Engineer: The target is a DUF3168 domain-containing protein: MANANDWATDLENTVTALVKAKTLTQLKKTYPKIAITNEGENSGQAVFPTVYIHLLSPAEQGQTLDGQTINALLATFQVDVTTNTSKSDCRKVMAVITDTFKKMRFQGNAIPEFSISNKVHKSTARFRRMIAANDRLM

The starting binder is a nanobody: QVQLVESGGGLVQPGGSLRLSCVDSRSSSIYVLDNWYRQAPGKERELVAALSRSGMTYYADSVKGRFTISRDNAKNTVYLQMRDLKPEDTAVYYCNLDSSSARIEEPWGQGTQVTVSS

Predicted starting complex, target first:
């Protein structure tokens, strides 16, 4: 029986890869070193810009009946964009990512959060969508 | 190093059908998304369809309902079934694989030409 963790891991991997497939060529024209990933930043030297995409602990939807698994998932993705150059660059990268999530029919929060620490500009946004088991991406 | 090989293109009349194939001889599990892109003359390459290894799909709005992506794991082959072809579908079609966790990009293959004209 598939469980929520297996489904969530597959969904996170797939959404991240699809965002890469739709955006990376465009973004590299302006940001040749940009990385888009769902893995933590701890595996090597810091890369800027970075788009970090991860699935927040999704709420299970539907019921397990007759041994069936989850029929639908309320998926919330958090996206963190970091740059070492400017807030403007951070906003430009986030705008491309936001448009991509919206085209995948996710709903975004109204205003991305911004912060600066140690000359690293960071923007954070969240995108939510109810995803059915058999058609998660439309 | 094994490369992706696209085939199945050709000249077809409007309303016609073609099935493109992409053979991937690699057995690597690092890829999670099989993609078909296309590039028309003078235009940028665009993502047309994608299929996750768990079966989730994506289609560009311009091809939704007409194109179907599928994979035969036993043959390591990804297919793009194209139906009701239109002149605006004329392009070189490329397959490509993607991973969620790597910045490594696969080199593009030669692609396969699809030409839709009366």
């Amino acid at each position: 029986m598939a469980n929520a963790n297996d489904w969530a891991t597959d969904l996170e991997n797939t959404v991240t890869a699809l965002v890469k497939a739709k955006t990376l060529t465009q973004l590299k024209k302006t940001y040749p070193k940009i990385a888009i990933t769902n893995e933590g930043e701890n595996s090597g030297q810091a890369v800027f810009p970075t788009v970090y995409i991860h699935l927040l602990s999704p709420a299970e939807q539907g019921q397990t009946l007759d041994g069936q698994t989850i029929n639908a998932l309320l998926a919330t993705f958090q996206v963190d964009v970091t740059t070492n150059t400017s807030k403007s660059d951070c906003r430009k990268v986030m705008a491309v990512i936001t448009d991509t999530f919206k085209k995948m029919r996710f709903q975004g929060n109204a205003i991305p959060e911004f912060s600066i620490s140690n000359k690293v500009h960071k923007s954070t946004a969240r995108f939510r969508r109810m995803i059915a088991a058999n058609d998660r991406l439309m | 190093q094994v490369q992706l090989v696209e085939s199945g293109g050709g000249l077809v009349q409007p309303g016609g059908s073609l099935r493109l194939s992409c053979v991937d001889s690699r057995s690597s599990s690092i890829y999670v998304l099989d993609n078909w892109y296309r590039q028309a003359p003078g235009k940028e390459r665009e993502l047309v369809a994608a299929l996750s290894r768990s079966g989730m799909t994506y289609y560009a709005d311009s091809v939704k309902g007409r194109f179907t992506i599928s994979r035969d794991n036993a043959k390591n082959t990804v297919y793009l079934q194209m139906r009701d072809l239109k002149p605006e579908d004329t392009a070189v079609y490329y397959c490509n694989l993607d991973s969620s966790s790597a910045r490594i990009e696969e080199p593009w293959g030669q692609g396969t030409q699809v030409t839709v004209s009366s």

How does it sit on the target?

Analyst: All structures and binding outcomes here are computed, not measured. Numbering is sequential along each chain, with no antibody scheme.

The nanobody covers a target helix. Its CDR1 residue Leu33 rests on target Ala17 and Leu18, while CDR2 reaches target Asp10, Thr14, Lys22 and Leu137. CDR3 meets target Asn13, Lys20 and the loop at Asn38, and framework residues touch target Ala21 and Lys29.

Engineer: The first round pairs S52N/R103F. Binder Ser52 lies against target Thr14, and binder Arg103 has no steady partner. What happens?

Analyst: Predicted binding is much weaker, and the binder has no reliable placement. Asparagine may crowd the helix, but the mutations' effects can't be separated.

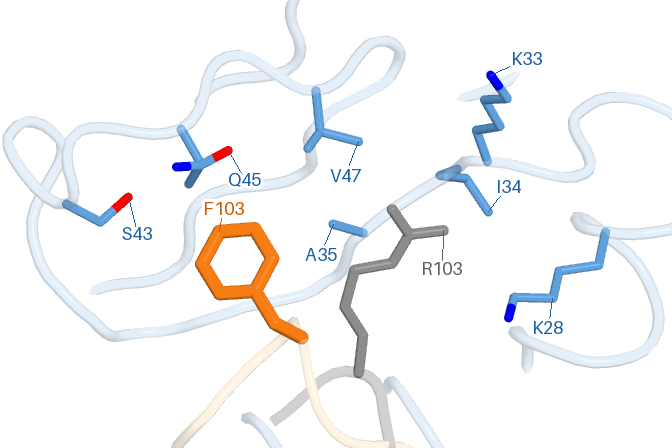
R103F near target Lys33, Ile34 and Ala35, with the old side chain gray, the new one orange and target residues blue. Here and below, any dashes link polar atoms that lie close in one sampled model; the description keeps to bonds found in a majority of the models.

Engineer: What about Y58K/R103L? Binder Tyr58 touches target Leu18 and Lys22, hydrogen bonding to the latter.

Analyst: The pair gives far weaker predicted binding, with an uncertain pose. Replacing a ring with a positive charge beside target Lys22 is plausibly unfavorable, though losing binder Arg103 could also matter.

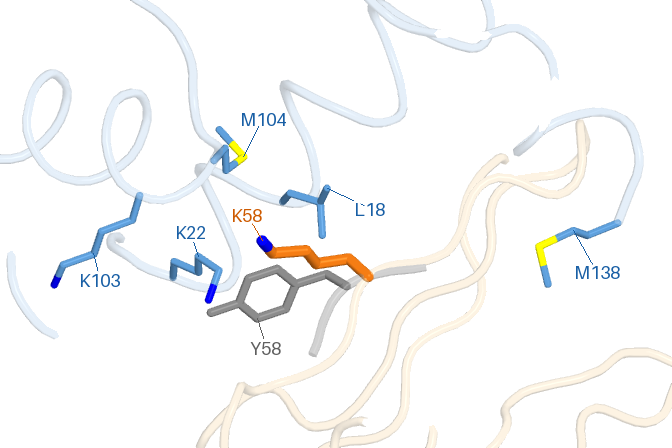
Y58K with target Leu18, Lys22 and Met138.

Engineer: And L33R, at the leucine resting on target Ala17 and Leu18?

Analyst: Predicted binding becomes much weaker. No dependable pose emerges, but this nonpolar patch probably offers nothing to compensate for burying arginine's charge.

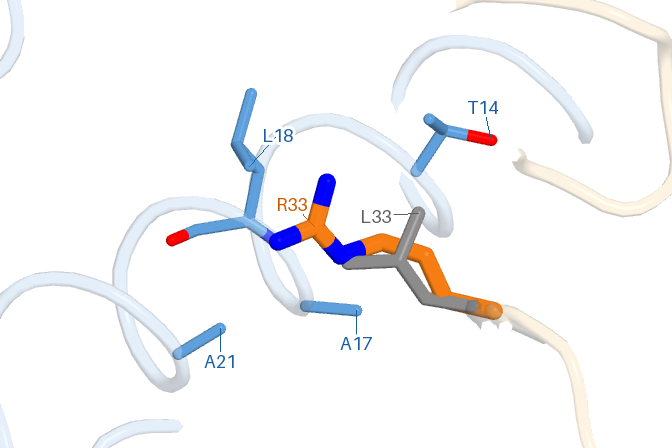
L33R laid onto the earlier pose, with target Thr14, Ala17, Leu18 and Ala21.

Engineer: Next is S100Q. Binder Ser100 sits against target Asn13 and Thr16 and hydrogen bonds to Asn13 and Asn38, including a backbone pairing with Asn38.

Analyst: Here predicted binding is weaker, and the placement is too doubtful to assign contacts. Glutamine is also polar, but may be too long for this spot between helix and loop.

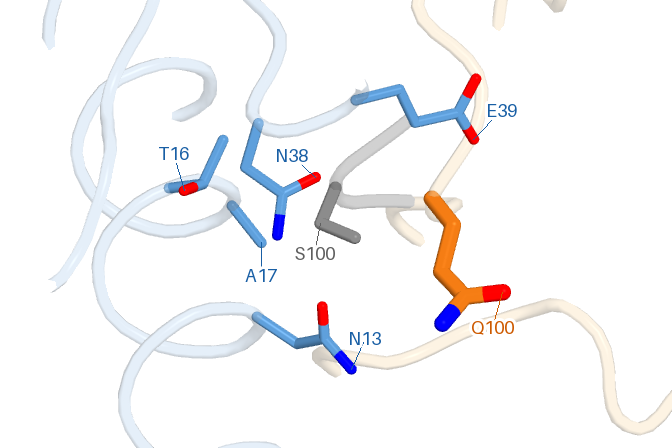
S100Q with target Asn13, Thr16 and Asn38.

Engineer: How does T57E fare? Binder Thr57 only grazes target Leu137 and Met138.

Analyst: Predicted binding is about the same, so the starting design remains the current lead. The glutamate forms a salt bridge with target Arg136, perhaps worth little because water competes for both charges.

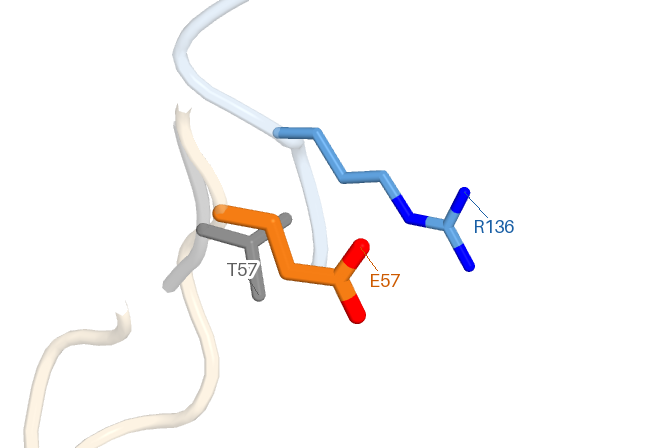
T57E with target Arg136.

Engineer: Then M56Q/Y58I. Binder Met56 nestles against target Leu11, Thr14 and Leu137, and the tyrosine against target Leu18 and Lys22.

Analyst: Together they make predicted binding far weaker, leaving no trustworthy pose. A polar amide probably suits those leucines poorly, and isoleucine lacks a flat ring. Either mutation could be responsible.

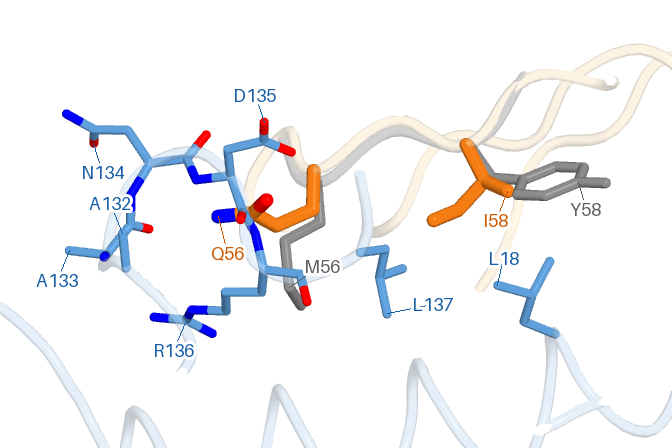
M56Q/Y58I laid onto the earlier pose, with target Leu18, Arg136 and Leu137.

Engineer: What does Y58H alone do at that contact with target Leu18 and Lys22?

Analyst: It leaves predicted binding essentially unchanged and isn't kept. Histidine retains both contacts and the hydrogen bond, and adds target Met138. One ring can apparently stand in for another.

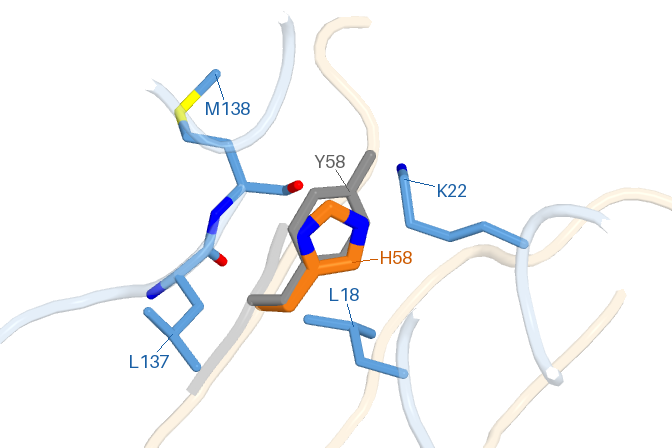
Y58H with target Leu18, Lys22, Leu137 and Met138.

Engineer: And T57R, back at the threonine skimming target Leu137 and Met138?

Analyst: There is no real shift in predicted binding. Arginine only brushes target Asp135, Arg136 and Leu137, and binder Met56 loses its contact with that leucine. With either charge tolerated, this side chain seems to matter little.

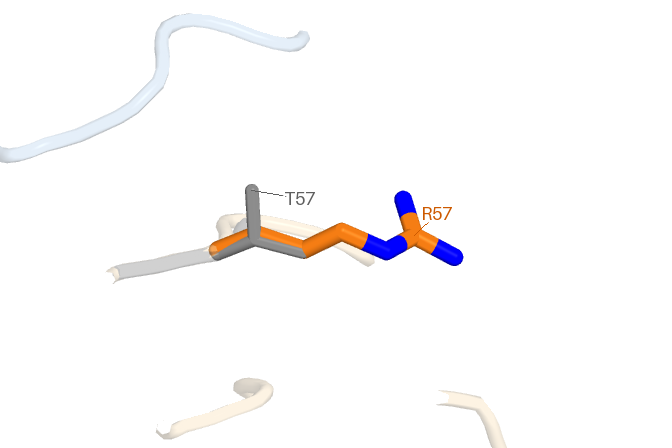
T57R, with no target residue close enough to be drawn.

Engineer: This round combines Y58W/E106S. The tyrosine lies on target Leu18 and Lys22, while binder Glu106 makes no lasting contact.

Analyst: Predicted binding is stronger, and this becomes the current lead. Tryptophan gives up the hydrogen bond but spans target Leu18, Lys22, Leu137 and Met138, while the new serine has no steady partner. The broader ring, bridging helix and loop, is the likelier cause, although neither mutation is tested alone.

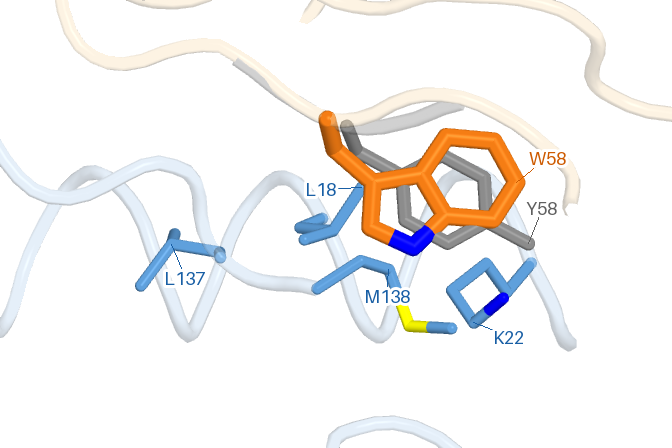
Y58W with target Leu18, Lys22, Leu137 and Met138.

Engineer: On that lead, what about S100P? The serine still meets target Asn13, Thr16 and Asn38, and its backbone now also bonds to target Thr37.

Analyst: Predicted binding holds level, so serine stays. Proline fits against target Asn13, Thr16 and Asn38 and preserves the backbone bonds, while binder Ala102 loses touch with target Ala35. Serine's hydroxyl appears dispensable.

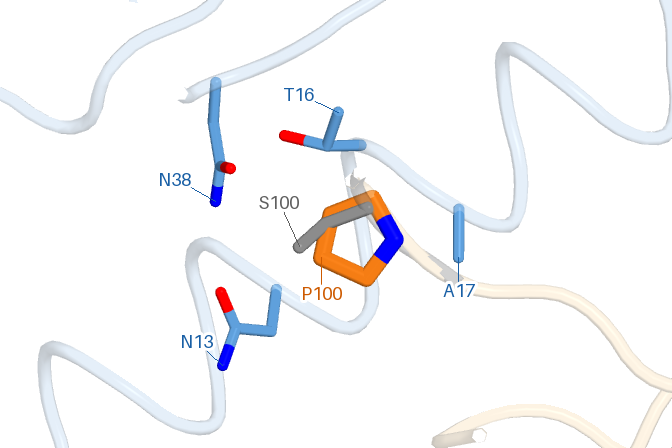
S100P with target Asn13, Thr16, Ala17 and Asn38.

Engineer: And I104V? Binder Ile104 scarcely reaches target Lys20.

Analyst: Little changes in predicted binding. Valine is just as marginal a contact, which probably explains it. The salt bridge from binder Glu105 to target Lys28 disappears without evident cost.

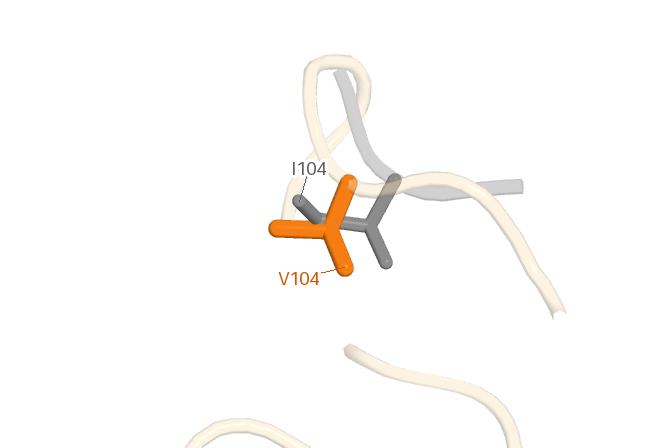
I104V, with no target residue near enough to be shown.

Engineer: Next comes S101T, where the serine's backbone hydrogen bonds to target Lys20.

Analyst: Predicted binding roughly matches the current lead. Threonine keeps that bond and touches target Glu39, but binder Asp98 loses its salt bridge to target Lys20, and binder Ser100 its bond to target Thr37. Gains and losses may cancel.

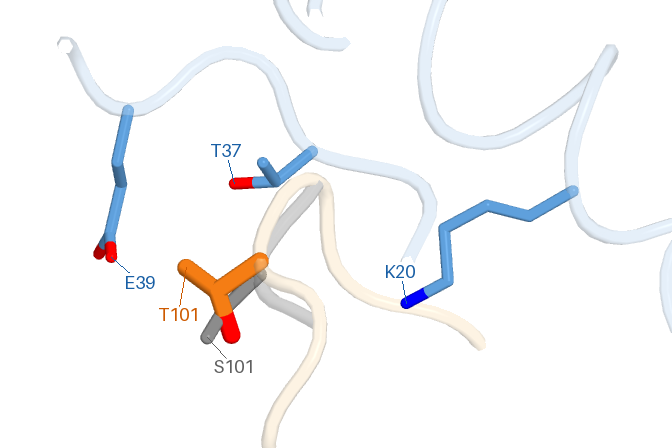
S101T with target Lys20, Thr37 and Glu39.

Engineer: How about S100V, at the serine among target Asn13, Thr16, Thr37 and Asn38?

Analyst: Again, predicted binding hardly moves. Valine contacts target Asn13, Thr16 and Asn38, keeping only the hydrogen bond to Thr37. Binder Ala102 shifts from target Ala35 to Thr37, binder Asp98 loses its salt bridge, and binder Thr57 loses a backbone bond to target Leu137. Given proline and glutamine, compactness seems more important here than polarity.

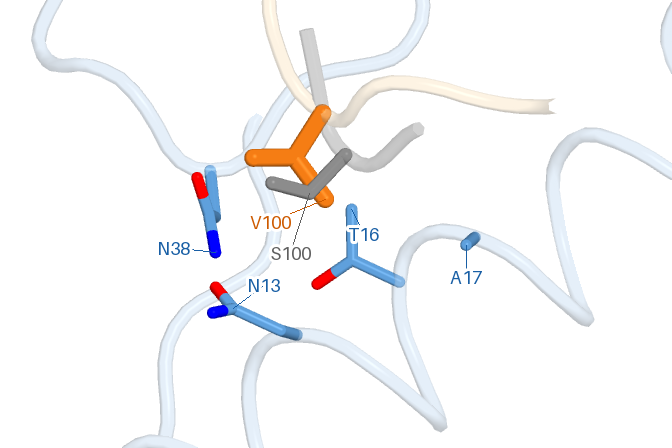
S100V with target Asn13, Thr16, Ala17 and Asn38.

Engineer: What does N35R do? Binder Asn35, in CDR1, makes only glancing contact with target Ala21.

Analyst: It makes predicted binding much weaker. Arginine presses on that alanine and binder Asp98 gains contact with target Ala17, but binder Ser100 loses its hydrogen bonds to target Asn13 and Thr37 and its contact with Thr16. The bulky, charged side chain may be displacing CDR3.

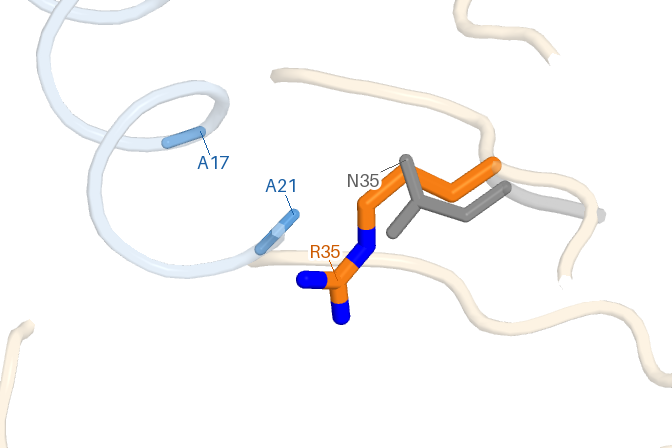
N35R with target Ala17 and Ala21.

Engineer: And D98E? In the current lead, binder Asp98 in CDR3 forms a salt bridge with target Lys20.

Analyst: Predicted binding comes out stronger, and the mutation is kept. Glutamate preserves the bridge and also lies against target Ala17 and Lys20, while binder Ala102 picks up target Thr37. The extra methylene probably lets the side chain settle on the helix while pairing its charge.

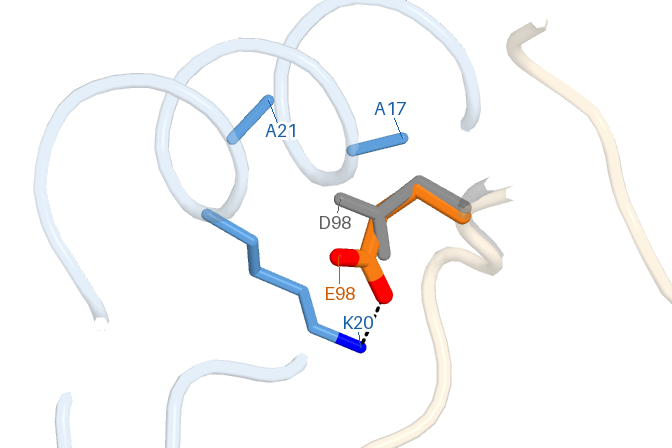
D98E with target Ala17, Lys20 and Ala21.

Engineer: Which design is best overall?

Analyst: The one carrying Y58W/D98E/E106S: QVQLVESGGGLVQPGGSLRLSCVDSRSSSIYVLDNWYRQAPGKERELVAALSRSGMTWYADSVKGRFTISRDNAKNTVYLQMRDLKPEDTAVYYCNLESSSARIESPWGQGTQVTVSS

Its predicted binding is much stronger than the starting design's, with moderate confidence in the modelled interface.

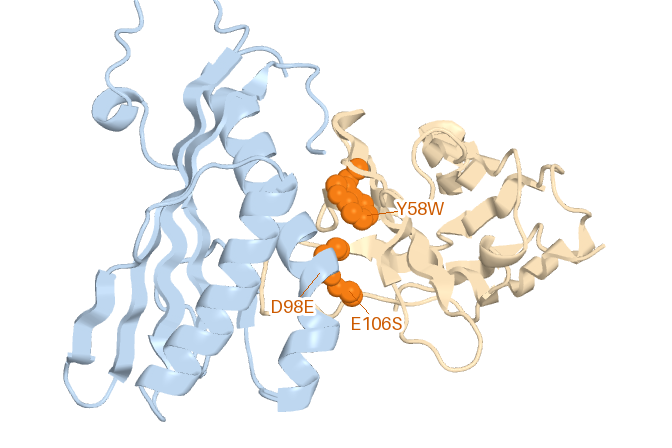
The final complex, with the target pale blue, the binder pale orange and the side chains changed by Y58W/D98E/E106S as orange spheres.

Engineer: So what does this target want from a binder?

Analyst: The predictions favor nonpolar cover for the helix and the neighboring loop. That means binder Leu33 over target Ala17 and Leu18, probably binder Met56 against target Leu11 and Leu137, and an aromatic ring at binder position 58, where tryptophan, alongside E106S, does best.

In CDR3, they favor glutamate at 98, which both pairs with target Lys20 and touches the helix, and a compact residue at 100, such as serine, proline or valine. Binder position 57 accepts either charge, and 101 and 104 accept conservative swaps, all without gain, so an added contact alone is no promise of improvement.

They disfavor arginine at binder positions 33 and 35, facing the target's alanines, and glutamine at 100. Asparagine at 52, glutamine at 56, lysine or isoleucine at 58 and hydrophobic replacements for binder Arg103 also deserve caution, though that evidence comes only from paired mutations.